Interviewer: What is the target, and where does the binder sit on it?

Designer: It is a sterol-binding protein from Bacillota. The site is a mostly helical patch that mixes hydrophobic and polar side chains, and the binder is a helical minibinder of 86 residues.

Interviewer: The target sequence is: MPDLNRIFAELHQKLEAAPDRWKETEISCQFDLSGEGGGTYHLVLAGGRADVGPGAPDAPKVTLSMAADAFERMLGGQLNPTAAFMSGQLKIQGDMGMAMKLQGLLQ

The starting binder is: MSEEEKLSREDAKKFYRILLDVLEKNPGKDKDKLIEELEKKLEKFNGKGAKKIRFLVELVIKEIKSPDFEEQVELVKKALREQINQ

The two are predicted to dock like this:
Amino acid sequence: MPDLNRIFAELHQKLEAAPDRWKETEISCQFDLSGEGGGTYHLVLAGGRADVGPGAPDAPKVTLSMAADAFERMLGGQLNPTAAFMSGQLKIQGDMGMAMKLQGLLQ
Amino acid sequence: MSEEEKLSREDAKKFYRILLDVLEKNPGKDKDKLIEELEKKLEKFNGKGAKKIRFLVELVIKEIKSPDFEEQVELVKKALREQINQ
């Protein structure tokens, strides 16, 4: 069972450690992670600040939906993002370009 | 299911066959040529449904540029074959 609070806290720390990678990037993303250990999370990059944590953002520009355990496997390199997208394991609503930028930052 | 998803199923399979063909011609030394061919194929999808196709091509290009390229591309090829045969 994935520990999403820890996973998103680690993502937040990773972003804060390398601000040059995203400081000029604007992202408003909601993660709808289903199944056991799941939940709703946000990642918002705006004005050189990173806000990452549980709960939905105010007006997400993109929403990523997948099973929580699949999300953990994808971040750990055990589930290829392209394969997940083709199979429907990863669903994306909204700004697809923003989703692409986010995928680059999460690696 | 949306009409976009239904209509793109046949178009998606045609596109998956094109992607698979391009990836199967992937010797590691020709990464730049492979990316160029994918970008040319992407230009064909400048209309309705192009967002999903554009995203997929950009994901594939990212896989090609990654340090674990060979492993990731083999996973993509496997997934393409499965989608084409469904």

What kind of evidence do we have?

Designer: None of these binders has been made or assayed; their structures and binding outcomes are all predictions. In the starting model, the binder's third helix lies across target F85 and M100, its fourth runs past target N80, T82, A83 and M86, and its first also reaches that M86.

Interviewer: Binder V60, in the third helix, only grazes target T82. What does V60L do?

Designer: The design is more likely to bind, by the model, so L60 is kept. Leucine still only grazes the threonine, so the contacts don't explain the gain. It may suit the helix better than branched valine does.

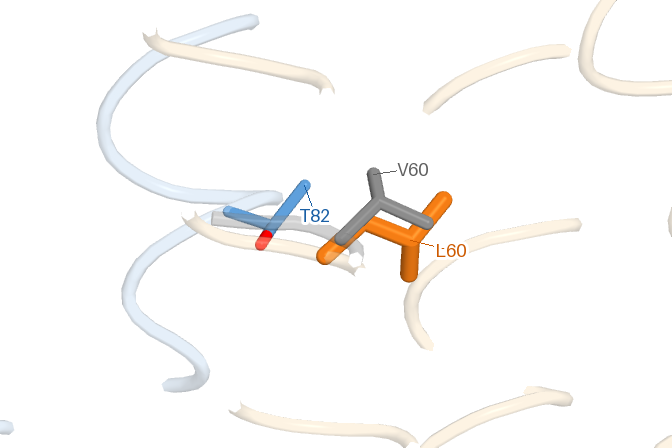
V60L beside target T82, with the old side chain gray, the new one orange and target residues blue. Only one of the repeated predictions is pictured each time, with dashes for its possible hydrogen bonds; the text goes by what most predictions agree on, which may be fewer bonds.

Interviewer: Next door, binder L59 rests against target M100 and Q103. What about L59K?

Designer: Predicted binding becomes far less likely, and leucine stays. Lysine touches target P81, T82 and M100, and both it and binder E63 hydrogen-bond to target Q103. However, binder F55, E58 and V76 each lose a packing contact. A charge amid this largely hydrophobic surface probably unsettles the fit.

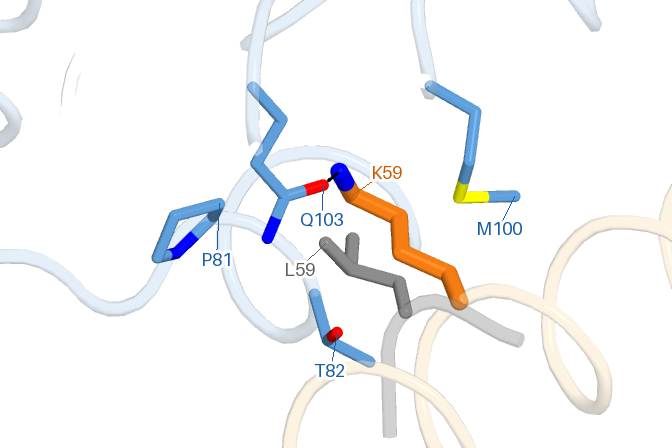
L59K with target P81, T82, M100 and Q103.

Interviewer: Binder K51 brushes target M96, and binder Q83, in the fourth helix, lies against target M86. How do K51S and Q83V fare together?

Designer: By the model, this design is less likely to bind than the best design so far, and it is dropped. Both new residues keep the old contacts, so the cause is unclear and neither can be singled out.

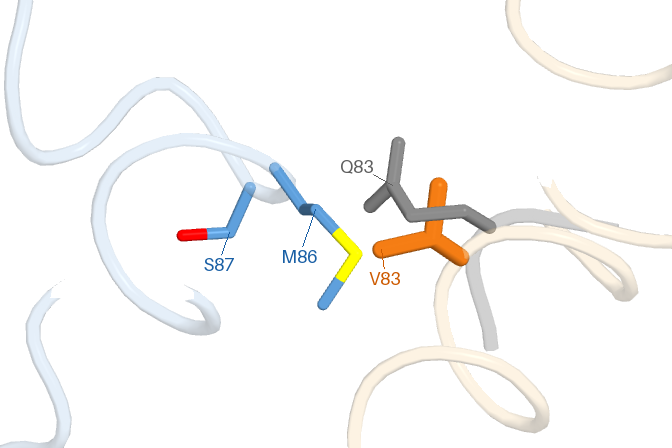
Q83V with target M86 and S87.

Interviewer: In the binder's third helix, K52 leans on target F85, while L60 skims target T82. What happens with K52Q and L60I?

Designer: The modelled chance of binding hardly moves, so neither is adopted. Glutamine keeps the contact with target F85, which binder L59 now also meets, and isoleucine settles against target T82. Binder E63 loses its hydrogen bond to that threonine's backbone, so gains and losses may cancel.

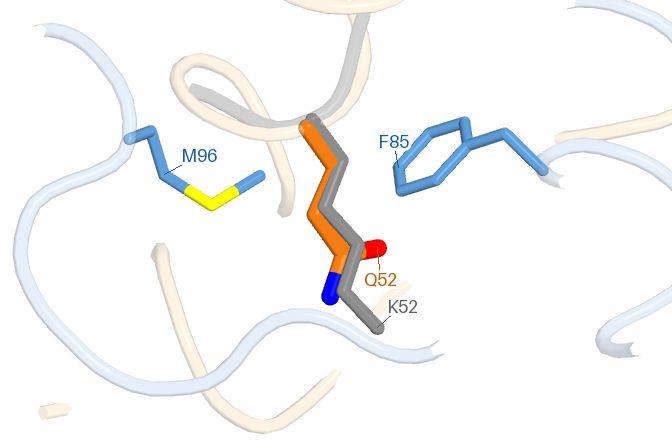
K52Q with target F85 and M96.

Interviewer: Y16 reaches from the binder's first helix to target M86. What does Y16V do?

Designer: It leaves the design far less likely to bind, by the model, so tyrosine remains. Valine makes no lasting target contact, presumably because it is too short. Binder E58 also loses target M100, and binder E63 loses its bond to the backbone of target T82.

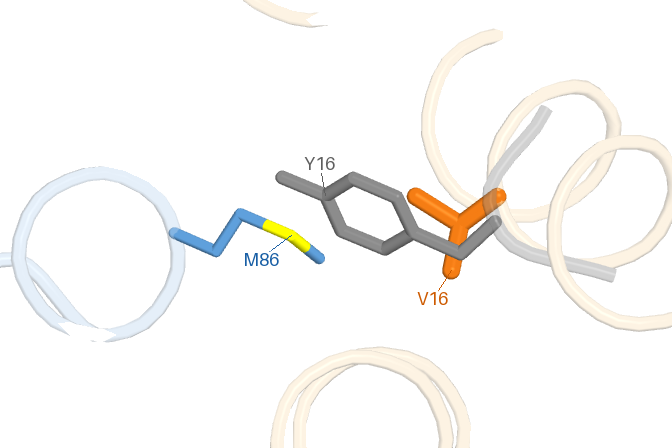
Y16V with target M86.

Interviewer: Binder D30 sits in a loop, off the interface. Binder E63, in the third helix, hydrogen-bonds to target N80 and T82, including the latter's backbone. What about D30P with E63D?

Designer: The model makes this design more likely to bind, and both substitutions carry forward. Aspartate still bonds to both target residues, though not to the backbone. Binder L59 gains a hydrogen bond from its own backbone to target T82, plus contact with target F85. The shorter acid may draw the helix closer, while proline may stiffen the loop; their contributions can't be separated.

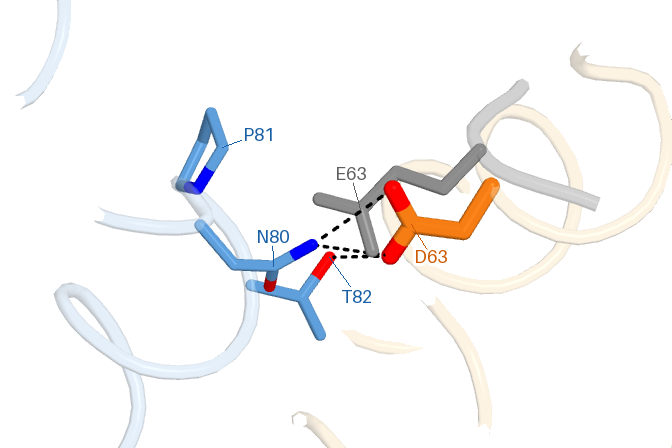
E63D with target N80, P81 and T82.

Interviewer: Binder E58 lies against target M100, and binder L75, in the fourth helix, just reaches target N80. What comes of E58D with L75M?

Designer: The design is about as likely to bind as before, by the model, and is set aside. Aspartate holds the same contact, and methionine meets target N80 more fully, without any evident net benefit.

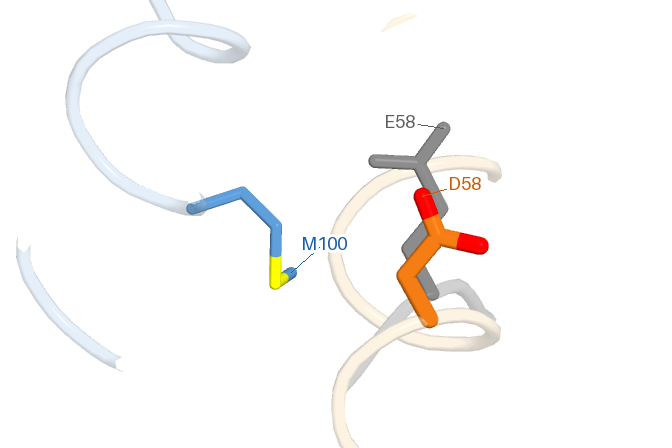
E58D with target M100.

Interviewer: Binder D63 hydrogen-bonds to target N80 and T82, and binder L80, in the fourth helix, presses on target M86. What about D63N with L80Y?

Designer: Binding is predicted to be far less likely, so both are discarded. The model can't place the binder reliably, which leaves no new contacts to interpret. Removing the charge could weaken the hydrogen bonds, or tyrosine could crowd the methionine.

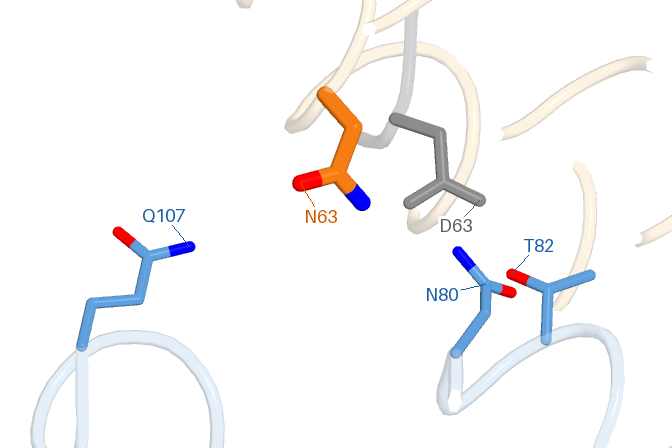
D63N with target N80, T82 and Q107.

Interviewer: Binder K6 is a loop residue with no stable target contact. What does reversing its charge with K6E do?

Designer: The predicted likelihood of binding is essentially unchanged, and K6 stays. Glutamate doesn't engage the target either, which probably explains the indifference.

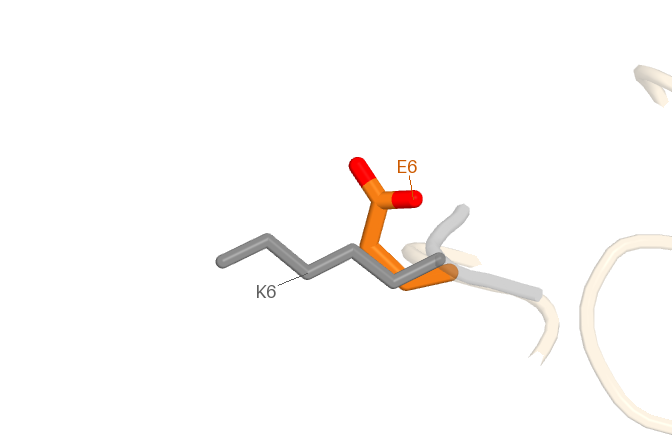
K6E, with no target residue near enough to draw.

Interviewer: Binder K52 still touches target F85, and binder E58 target M100. What if K52Q and E58D are paired?

Designer: This design is more likely to bind, by the model, and becomes the best design so far. Both residues keep their partners, so the contacts offer no explanation. Each substitution has appeared in a neutral pair, which suggests that its effect depends on the surrounding sequence.

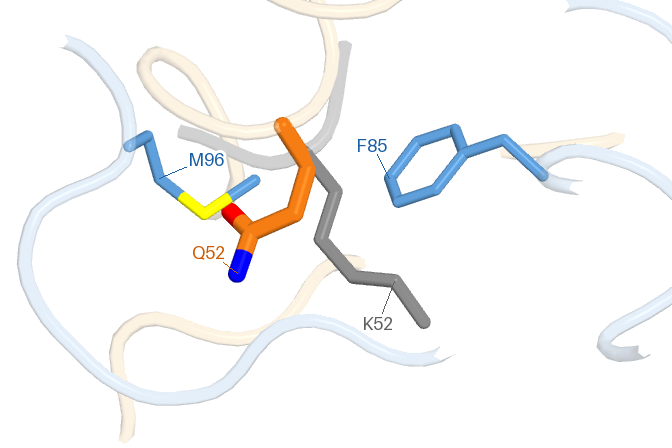
K52Q with target F85 and M96.

Interviewer: V76, in the binder's fourth helix, sits against target T82. How does V76W fare?

Designer: The model finds it far less likely to bind, and valine is retained. No dependable arrangement of the complex emerges. Tryptophan is probably too bulky for a spot where the helix passes close to the target.

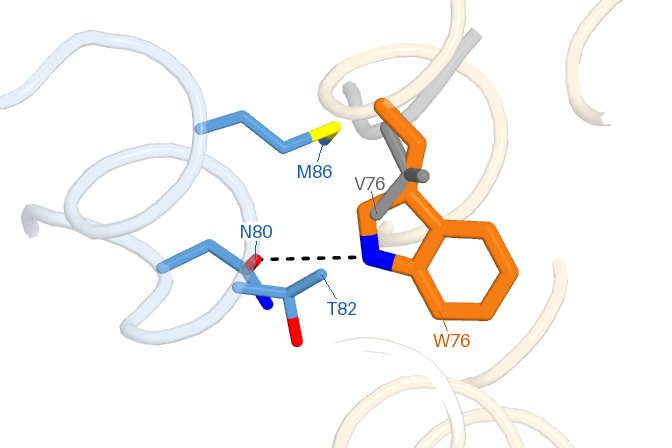
V76W with target N80, T82 and M86.

Interviewer: Binder L60 lightly touches target T82, and binder L80 rests on target M86. What about L60I with L80M?

Designer: Binding is about equally likely in the prediction, so both leucines stay. The replacements make the same contacts, although binder L59 loses target Q103. These positions seem to tolerate hydrophobic side chains of similar size.

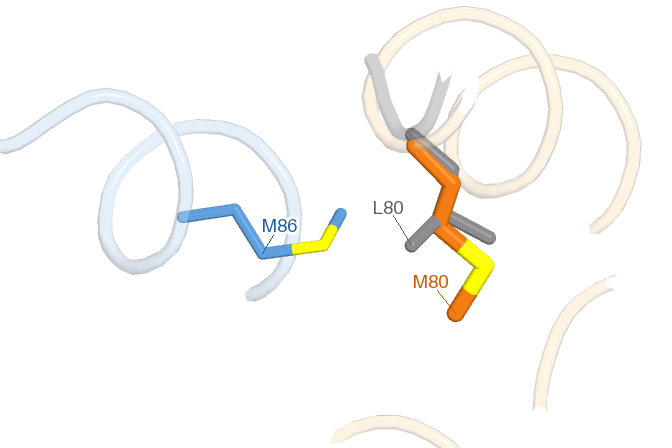
L80M with target M86.

Interviewer: E74 is in the binder's fourth helix, without a steady partner on the target. What does E74K do?

Designer: By the model, it leaves the design about as likely to bind, and it isn't kept. Lysine finds no partner either, so charge here appears to matter little.

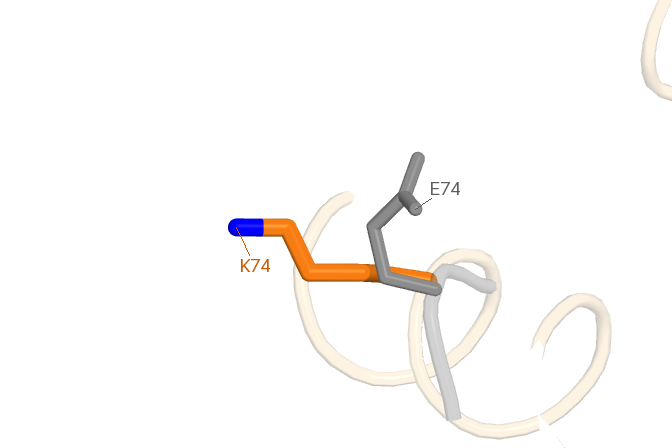
E74K, with no target residue near enough to draw.

Interviewer: Binder Y16 contacts target M86, while E39, in the binder's second helix, is off the interface. What happens with Y16A and E39L?

Designer: The design is predicted to be less likely to bind and is dropped. Neither new residue holds on to the target. Losing the tyrosine contact is a plausible cause, as with Y16V, though E39L may also contribute.

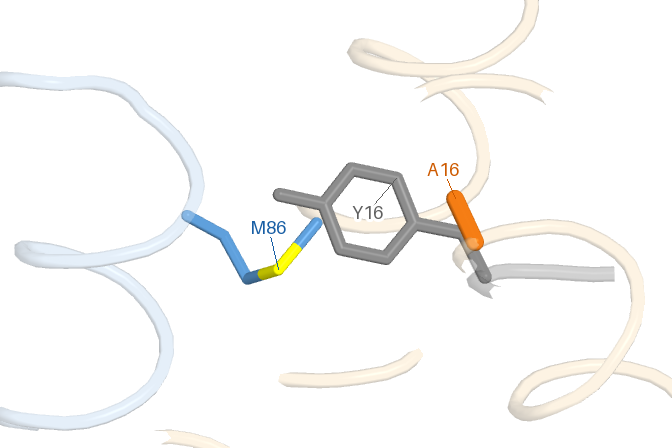
Y16A with target M86.

Interviewer: In the binder's third helix, K51 skims target M96 and I64 has no regular target contact. What about K51S with I64V?

Designer: Binding becomes less likely, by the model, so neither carries forward. Yet serine now sits against target M96, and binder K62 gains a hydrogen bond to the backbone of target Q103. Those gains don't explain the decline. Valine remains off the interface and might support the binder's own fold less well.

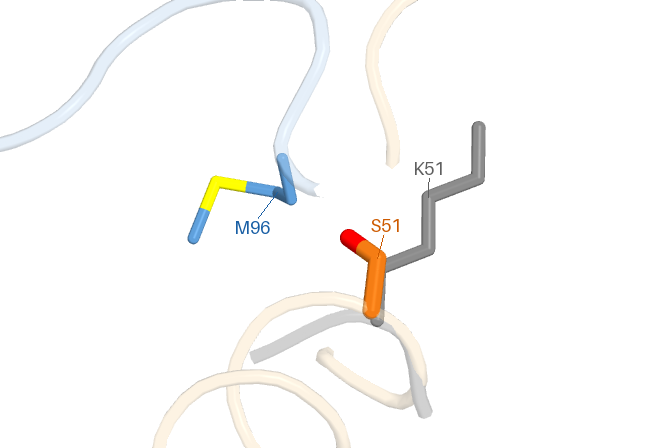
K51S with target M96.

Interviewer: Binder Q52 meets target F85, and A79, in the binder's fourth helix, meets target A83. How do Q52N and A79L fare?

Designer: That design is far less likely to bind in the model, and it is rejected. Asparagine keeps target F85. Leucine touches target A83 and also M86, while binder Y16 and Q83 both lose that methionine. The larger side chain may displace its neighbors, although Q52N can't be cleared.

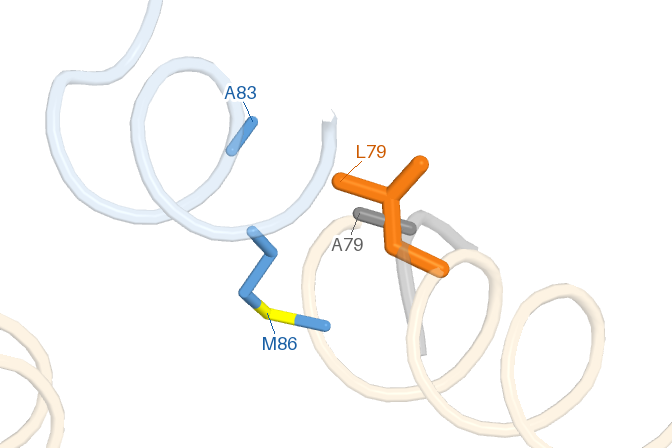
A79L with target A83 and M86.

Interviewer: In the binder's first helix, A12 has no lasting target contact and Y16 lies on target M86. What about A12M with Y16A?

Designer: The model rates the pair less likely to bind, so the original residues remain. Neither replacement engages the target, suggesting that a nearby methionine doesn't stand in for the missing ring.

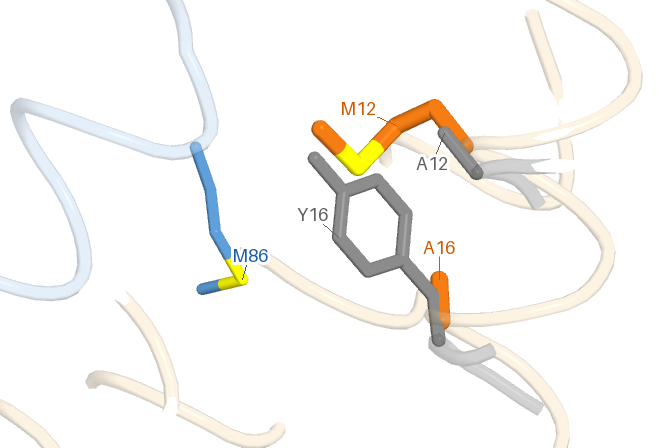
Y16A and A12M with target M86.

Interviewer: With binder Y16 on target M86, and binder D63 bonded to target N80 and T82, what do Y16F and D63E do?

Designer: They make binding far less likely, by the model, and aren't kept. Phenylalanine still touches the methionine and glutamate keeps both partners, but the backbone of binder L59 loses its hydrogen bond to target T82. That fits the idea that the shorter acid allows a closer approach, though losing the tyrosine hydroxyl could matter too.

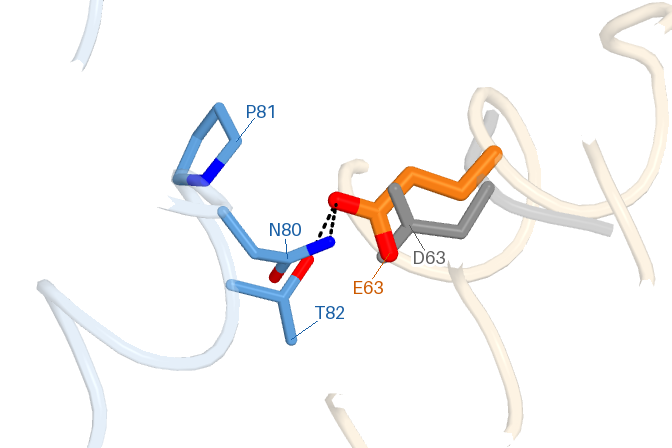
D63E with target N80, P81 and T82.

Interviewer: In the binder's third helix, A50 has no stable target contact and K51 brushes target M96. What about A50G with K51S?

Designer: The predicted chance of binding is much the same, so the best design so far stands. Glycine stays off the target, while serine rests against target M96. K51S is therefore tolerated in this pairing, hinting that its earlier partners contribute to those declines.

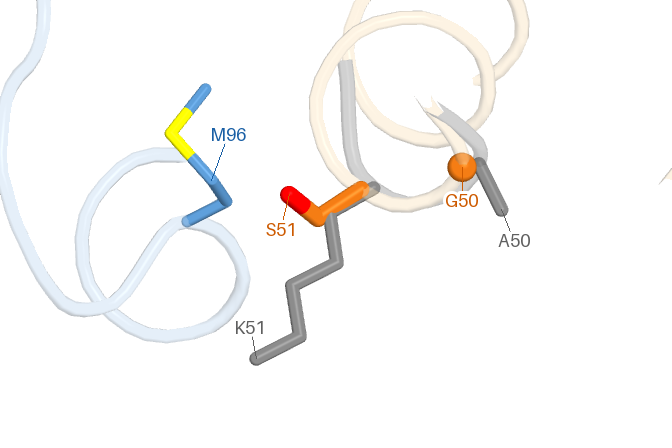
K51S and A50G with target M96.

Interviewer: Which design comes out best overall?

Designer: The one carrying V60L, D30P, E63D, K52Q and E58D. By the model, it is far more likely to bind than the starting binder, and its interface is predicted with confidence. Its sequence is: MSEEEKLSREDAKKFYRILLDVLEKNPGKPKDKLIEELEKKLEKFNGKGAKQIRFLVDLLIKDIKSPDFEEQVELVKKALREQINQ

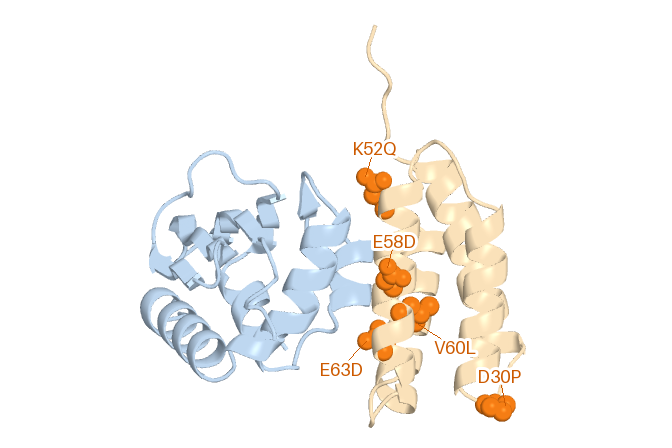
The final complex, with the target pale blue, the binder pale orange and side chains that differ from the start as orange spheres.

Interviewer: What does this target want from a binder?

Designer: The predictions favor a hydrophobic center on the binder's third helix. Binder F55 covers target F85, I92, M96, A99 and M100, and binder L56 meets target F85 and M86, although neither position is varied here. Binder position 59 favors leucine over lysine, and position 60 leucine over valine. Alongside them, binder Q52 and D58 are favored as a pair.

At the polar edge, the preferred design uses a short acid, binder D63, to hydrogen-bond to target N80 and T82, with binder Q72 also bonding to that asparagine. The evidence for aspartate comes only from paired substitutions. Around target M86, the predictions favor keeping the long aromatic reach of binder Y16, supported by binder L80 and Q83.

They argue against shortening binder Y16, putting a positive charge at 59, or adding bulk at 76 and probably 79, where small side chains appear to let the fourth helix sit close. An added contact is not enough to improve predicted binding, especially when existing ones are lost with it.